# Fitting a minibinder to a DUF2218 protein

A lysine sits amid the histidines and phenylalanines of this binding site, offering a partner both a long hydrocarbon stem and a charged tip. It belongs to our target, a DUF2218 domain-containing protein from a Solirubrobacterales bacterium.

Target sequence: MTQITSRAEVTTDKPVAYMRQLCKHFGHKVDASFGDDTGYMQFDFGRCDLHANNGTLTLDVSAADAESHVRMERVIGSHLERFGRRDELSVAWQG

Starting binder, 84 residues: PLSERRRLWRAFYRLSPEAANRVLRRPPGPDERPGDPDAADKEVLRELAATDPRAARFLRVFAAYDRGSPEILAEGPFAELLAQ

Here is the predicted structure of the unmutated complex.
């Protein structure tokens, strides 16, 4: 099955902290977990894989169709931007 | 505990996957902080409850869970799931 994918690379001094915040936030509702520098969130309509590197939080979203893919980008991006408002985080999707 | 809240959402997913996904894909609330989504979730659930009795049931159950009320375990949909 072919997945529709995109990636956002978010510049931040706190990539691990934001990764954990997202995974904990959605983990109340969906299968989500994290380790030291990687994490995931599995929604019914798609998936987000997270990678925290020095200075960057990378978000990889995937979904089975275009509508679900847009929903994944919108949900993940808008929540991260809200949580990172003080740090002026901006999420731009490529793919 | 964290796993109990996830069990509640899993039960909601089985009762009404469309309504559950509506809540999941909501925009963040204006003052929403990480790990504290309940007010914004309940807002969407309240809207859905006007036309979806399963969302109304879940909203009532979710509110009782937040109060720490043991009667939540006697509610029909959760009782059915726990009887597995």
């Amino acid at each position: 099955m072919t997945q529709i994918t995109s990636r956002a690379e978010v510049t931040t001094d706190k990539p691990v902290a934001y990764m954990r915040q997202l995974c904990k936030h959605f983990g109340h509702k969906v299968d989500a977990s994290f380790g030291d520098d990687t994490g995931y969130m599995q929604f019914d309509f798609g998936r987000c894989d997270l990678h925290a590197n020095n200075g960057t939080l990378t978000l990889d979203v995937s979904a089975a169709d275009a509508e679900s893919h847009v929903r994944m980008e919108r949900v993940i991006g808008s929540h991260l931007e809200r949580f990172g408002r003080r740090d002026e985080l901006s999420v731009a999707w490529q793919g | 505990p964290l796993s109990e809240r996830r069990r509640l959402w899993r039960a909601f997913y089985r009762l009404s996957p469309e309504a559950a996904n509506r809540v999941l894909r909501r925009p963040p609330g204006p003052d929403e902080r990480p790990g504290d989504p309940d007010a914004a979730d309940k807002e969407v659930l309240r809207e859905l409850a006007a036309t979806d009795p399963r969302a109304a049931r879940f909203l009532r159950v979710f509110a009782a869970y937040d109060r720490g009320s043991p009667e939540i375990l006697a509610e029909g949909p959760f009782a059915e799931l726990l009887a597995q």

That lysine is Lys29, and the binder meets it with Trp9 from helix 1, Leu24 from helix 2 and Asp41 from helix 3. The target also presents exposed backbone around Val30, an acidic Asp44 beside Phe45, and an arginine-rich helix that includes Arg71, Arg74 and Arg82.

All structures and outcomes here come from computation, and none has been measured. Each step modifies the template, meaning the best design so far, and its changes are carried forward only if the variant improves on it.

## Helix 1 and the surface around target Lys29

Step 1. Swapping in W9H is predicted to leave a far weaker binder. The binder's Trp9 lies against target Lys29, whereas the histidine variant cannot be placed reliably on the target. A broad indole ring suits a lysine's stem and charge, and the smaller, more polar imidazole probably covers them poorly.

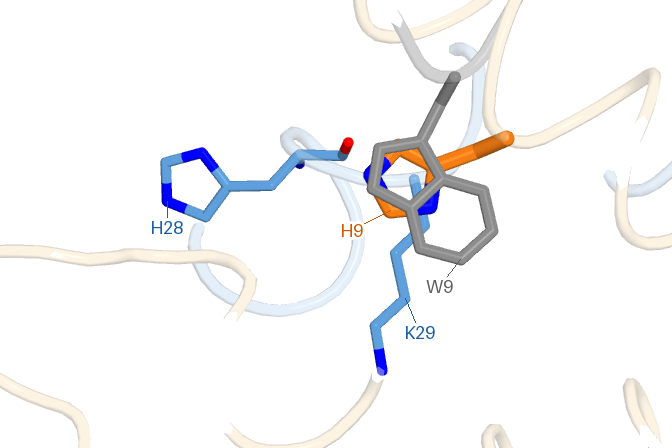
W9H beside target His28 and Lys29, with the old side chain gray, the new one orange and target residues blue. Here and below, any dashes link polar atoms that lie close in one sampled model; some don't hold up in repeat predictions, and the text doesn't count them.

Step 2. The R5S and Y13R substitutions sharply reduce predicted affinity. In the template, Arg5 rests on target His28 and Tyr13 on target Asp44. Arginine might seem a natural partner for that aspartate, but no dependable complex emerges, and either change could be responsible.

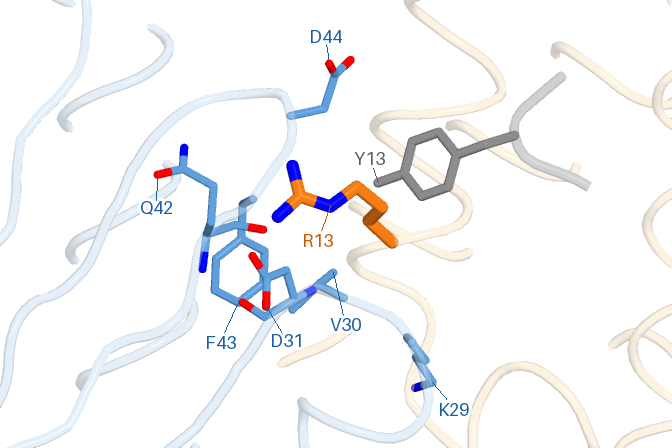
Y13R, overlaid on the template's pose, near target Lys29, Phe43 and Asp44.

## Helix 2, the loop and the target's basic helix

Step 3. With R5S, Y13R and R25D, the binder's modelled hold loosens greatly. Binder Arg25 lies against target Arg71, so an acid there should relieve repulsion. Any such relief fails to rescue the two helix 1 changes, and the binding position remains uncertain.

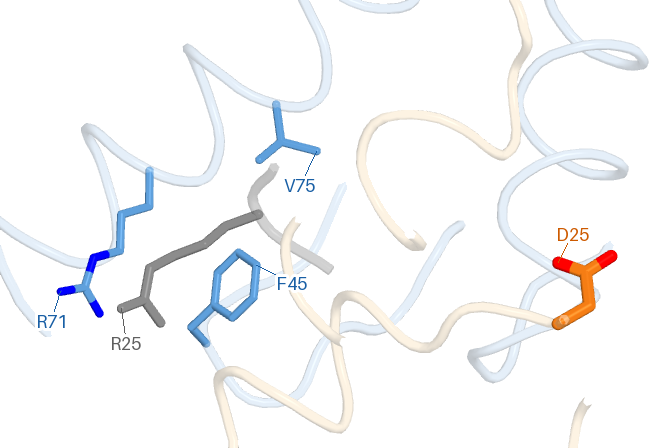
R25D, overlaid on the template's pose, near target Phe45, Arg71 and Val75.

Step 4. Making R25D and P37T in the binder strengthens predicted binding. Asp25 trades the like-charge encounter with target Arg71 for a salt bridge to target Arg74. Pro37 rested on target His25, while Thr37 only grazes His25 and Lys29.

Elsewhere, binder Arg6 gains contact with target Gly27 and Asp31 and a hydrogen bond to the Ala32 backbone. Binder Arg5 leaves target His28, and binder Asn21 leaves target Asp44 and Phe45. Charge reversal is a plausible source of the gain, though it is not tested alone. Both changes enter the template.

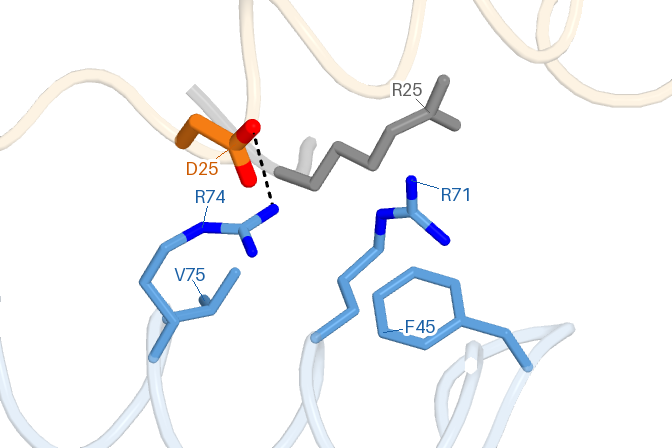
R25D among target Phe45, Arg71, Arg74 and Val75.

Step 5. Swapping in N21Y, D25E and P28N is expected to give a stronger binder. Where Asn21 touched only target Arg71, the larger Tyr21 spreads across Phe45, Arg71 and Val75. Glu25 gives up the salt bridge to target Arg74 and makes only glancing contact. Pro28 lay on target His25 and Phe83, its backbone hydrogen-bonded to Arg82; Asn28 instead bonds to the target's His79 backbone and nestles against His79, Arg82 and Phe83.

Binder Glu18 also gains a salt bridge to target Arg71, though close to the target's acidic Glu67, and binder Arg5 returns to target His28. The added aromatic surface and refitted loop may outweigh the lost bridge. All three changes join the template.

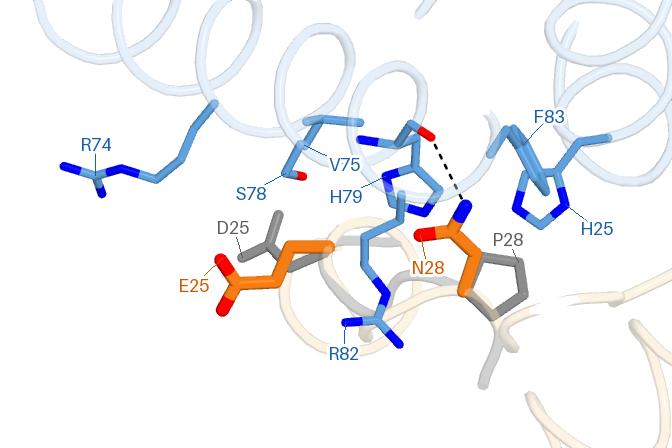
P28N and D25E along target Arg74, Val75, His79, Arg82 and Phe83.

## Helices 1 and 3 around target Gly27 to Ala32

Step 6. The R6E, Y13K and D41Q substitutions greatly reduce computed affinity, leaving no trustworthy bound arrangement. Binder Arg6 normally hydrogen-bonds to the backbone of target Gly27, Val30 and Ala32 and pairs with Asp31. Glutamate cannot donate those bonds and would repel the aspartate. The variant also gives up the Tyr13 ring on target Asp44 and Phe45, and the Asp41 charge that pairs with target Lys29, so several losses may contribute.

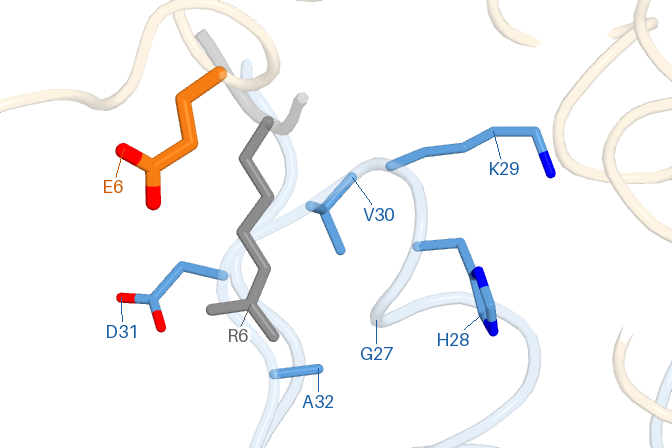
R6E, overlaid on the template's pose, beside target Gly27 through Ala32.

Step 7. With R6K and E32V, the predicted hold loosens severely, and the binder finds no settled position. Binder Glu32 only brushes target Gln21, His25 and Phe83, so suspicion falls on position 6, without proof. Lysine keeps the charge but lacks the flat, branched group with which arginine reaches several backbone oxygens.

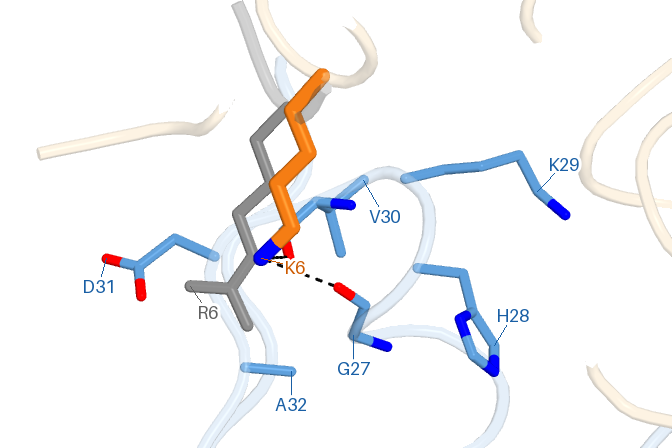
R6K beside target Gly27, Val30, Asp31 and Ala32.

Step 8. Introducing Y13F and P34N weakens modelled binding. Without its hydroxyl, the ring at position 13 moves from target Asp44 and Phe45 to Lys29. Asn34 scarcely reaches target His28, on which Pro34 rested. Binder Val23 gains contact with target Lys29, but binder Arg5 and Asn28 lose target His28 and His79, respectively. The hydroxyl may help position the ring, or proline may brace helix 3.

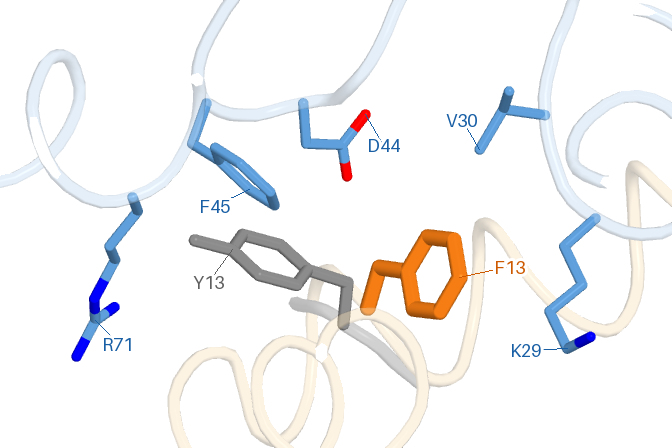
Y13F near target Lys29, Asp44 and Phe45.

Step 9. Swapping in L2N and D41W is predicted to leave a much weaker binder. Leu2 hardly touched the target, and Asn2 adds a hydrogen bond to its Gly27 backbone. Trp41 still lies on target Lys29 but cannot form the aspartate's salt bridge. Binder Arg6 also loses its bridge to target Asp31, and both binder tyrosines at 13 and 21 lose some packing. These losses apparently outweigh the new bond and a bridge from binder Glu25 to target Arg74.

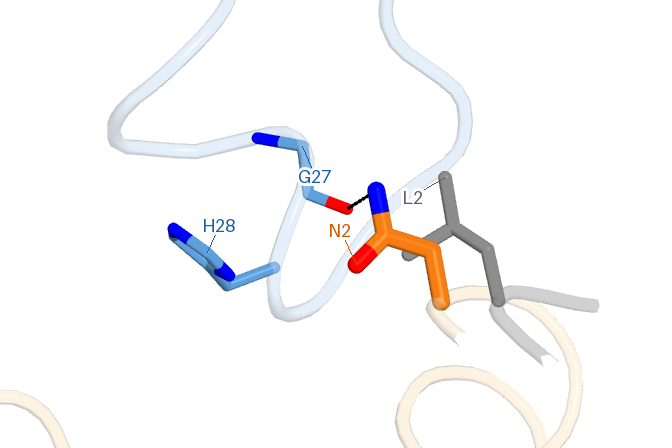
L2N next to target Gly27 and His28.

Step 10. The W9H substitution, now made in the current template, again cuts predicted affinity steeply. Trp9 still covers target Lys29, and with histidine the complex is again poorly defined. The same result in two backgrounds supports a need for the large ring.

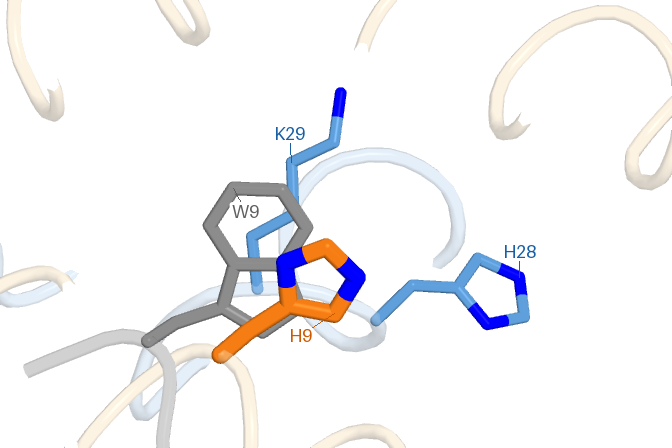
W9H next to target His28 and Lys29.

## The hydrophobic patch around target Phe45

Step 11. With Y21D, the binder's computed hold loosens drastically. Tyr21 spans target Phe45, Arg71 and Val75, while the aspartate variant has no convincing placement. Although an acid could pair with that arginine, this isolated change suggests that covering the nonpolar surface matters more.

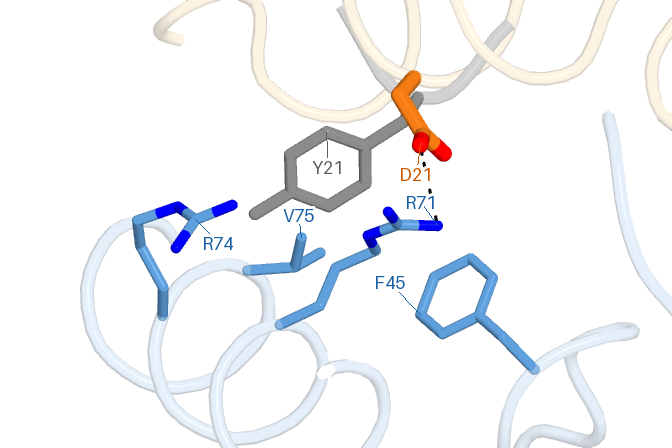
Y21D facing target Phe45, Arg71, Arg74 and Val75.

Step 12. Making L2A, Y21L and E32L greatly weakens predicted binding, with no reliable complex. Binder Leu2 and Glu32 are marginal contacts, so removing Tyr21 from the target's Phe45 patch is the likeliest cause. Leucine is hydrophobic but may lack the necessary reach and flat face.

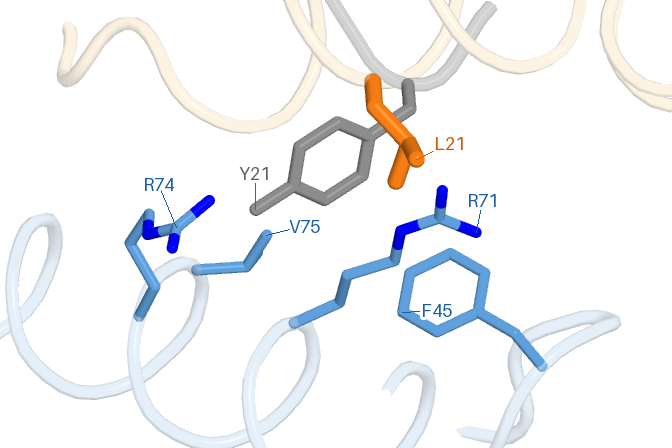
Y21L facing target Phe45, Arg71, Arg74 and Val75.

Step 13. Swapping in L24F, R26Y and P27V is expected to produce a far weaker binder. Leu24 fits among target Phe26, Lys29, Phe43 and Phe45. In the binder's loop, the Arg26 backbone bonds to target His79, and Pro27 leans on target Arg82. The variant's position is uncertain, but phenylalanine could overfill the pocket, and losing proline could slacken the loop.

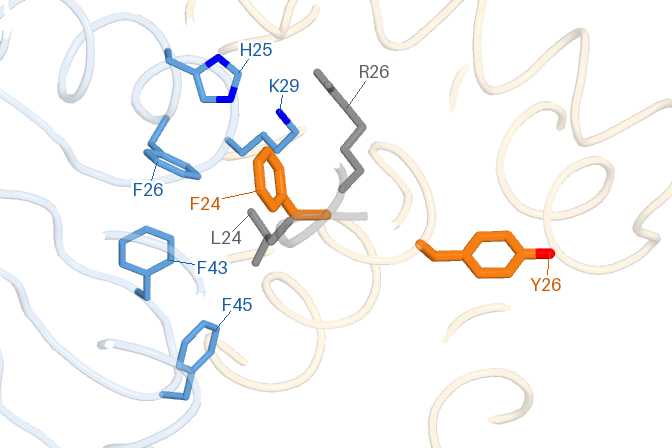
L24F and R26Y, overlaid on the template's pose, near target His25, Phe26, Lys29, Phe43 and Phe45.

## Polar contacts flanking the patch

Step 14. The R6Y and E18Q substitutions strongly reduce modelled affinity. Tyr6 still lies along target Lys29, Val30 and Asp31, but without arginine's backbone hydrogen bonds or salt bridge. Gln18 loses the bridge to target Arg71 and has no stable partner. Binder Tyr13 and Tyr21 also slip off target Phe45 and Val75, respectively. New links from binder Glu25 to target Arg71 and Arg74, and from Tyr13 to the target's Lys29 backbone, evidently do not compensate.

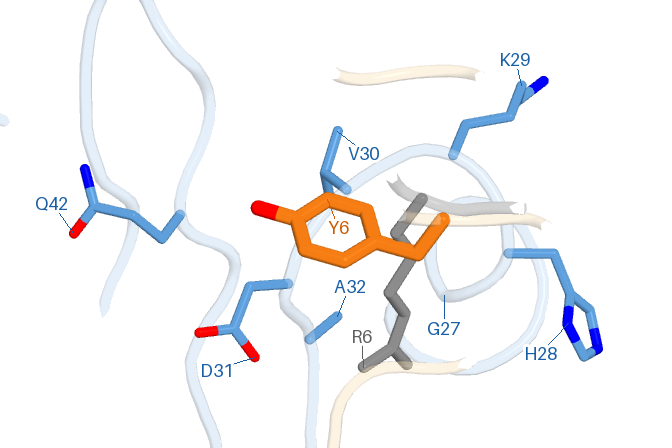
R6Y beside target Gly27 through Ala32 and Gln42.

Step 15. With P27Q and E32S, the predicted hold loosens. Gln27 keeps proline's contact with target Arg82 and adds a hydrogen bond to Ser78, while Ser32 loses even the faint contacts of glutamate. Binder Asn28 no longer rests on target Phe83, and binder Asp41 fits less closely against target Lys29. A surface hydrogen bond may be too little to repay a more flexible loop.

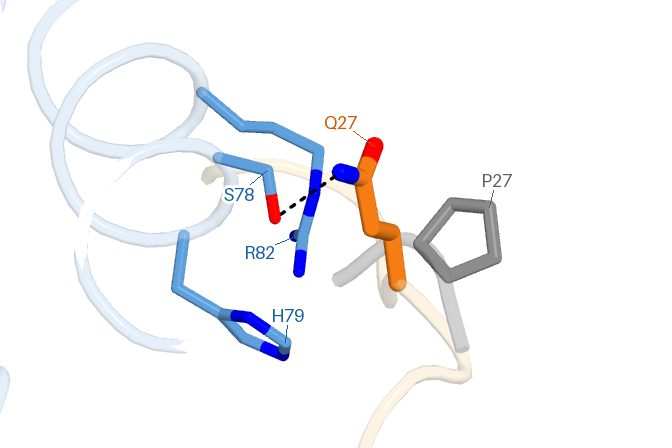
P27Q near target Ser78, His79 and Arg82.

## The contact faces of helices 1 and 2

Step 16. Introducing W9V, R10K and Y21E severely weakens computed binding, and no clear bound position remains. Arg10 only skims target Asp44, but the other changes strip the rings from target Lys29 and the Phe45 patch. The result agrees with the earlier single changes at positions 9 and 21.

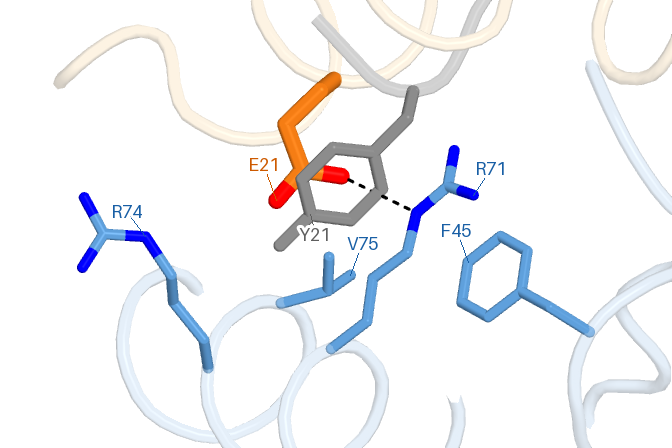
Y21E facing target Phe45, Arg71, Arg74 and Val75.

Step 17. Swapping in R14W and L24F is predicted to leave a much weaker binder, again without a dependable complex. Arg14 has only slight contact with target Asp44, whereas Leu24 sits within the target's phenylalanine cluster. Both variants carrying L24F fare badly, which suggests crowding, although neither isolates it.

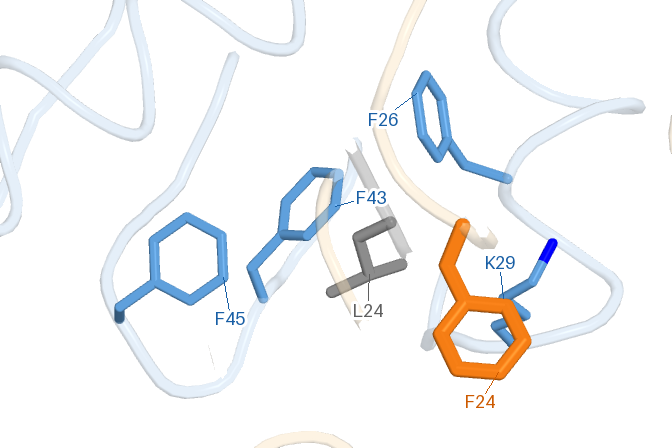
L24F, overlaid on the template's pose, among target Phe26, Lys29, Phe43 and Phe45.

Step 18. The Y13L and E32Q substitutions sharply lower expected affinity, and the binder cannot be placed with confidence. Glutamine is a mild change at a peripheral position. The more probable cause is the loss of Tyr13, whose long, polar-tipped ring suits the mixed surface of target Asp44 and Phe45.

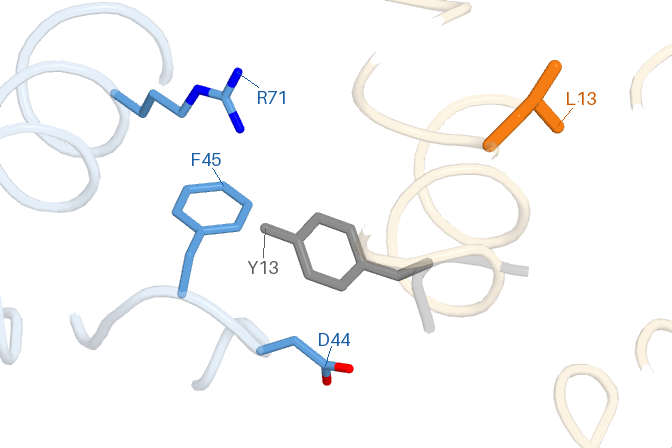
Y13L, overlaid on the template's pose, near target Asp44, Phe45 and Arg71.

Step 19. With E25D, the binder's modelled hold tightens. Glu25 only grazed target Arg74, Val75 and His79, while the shorter Asp25 settles against Arg74 and Val75. Helix 3 also engages target His28, through contact from binder Thr37 and hydrogen bonds from binder Asp38 and the Pro34 backbone. The charge is unchanged, so the gain probably reflects better seating of the binder. This change enters the template.

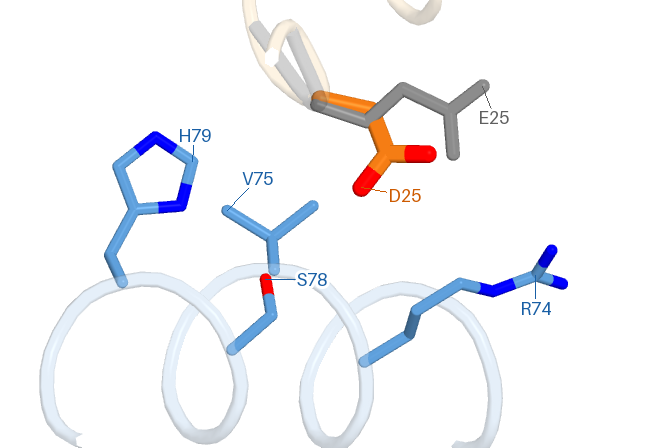
E25D beside target Arg74, Val75, Ser78 and His79.

## The whole interface

The design from step 19 is the best overall. It carries N21Y, R25D, P28N and P37T, has a confidently modelled interface, and is predicted to bind far better than the starting design.

Final sequence: PLSERRRLWRAFYRLSPEAAYRVLDRPNGPDERPGDTDAADKEVLRELAATDPRAARFLRVFAAYDRGSPEILAEGPFAELLAQ

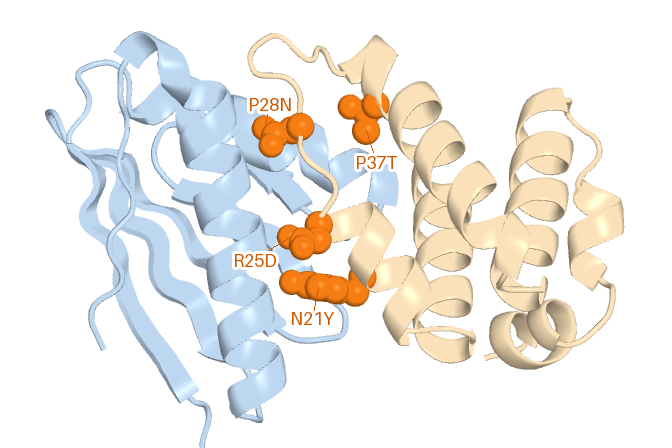
The final complex, with the target pale blue, the binder pale orange and side chains that differ from the start as orange spheres.

What does this target want from a binder? Around its Lys29, the predictions favor a large ring at binder position 9 and probably an acid at 41, with arginine at 6 to engage the neighboring backbone and target Asp31. Around target Phe45, they favor tyrosines at 13 and 21 and leucine at 24. Along the target's basic helix, they favor a short acid at 25, together with binder Glu18, Pro27 and Asn28. The final model adds salt bridges from binder Arg14 to target Asp44 and from binder Asp31 to target Arg86.

The evidence is cleanest at positions 9, 21 and 25, where changes are made singly; the other preferences are inferred from combinations. The predictions argue against shrinking the aromatic side chains, enlarging Leu24 or replacing Arg6, even with lysine. They also discourage choosing by charge alone: near the same target arginines, aspartate is favored at binder position 25 and strongly disfavored at 21.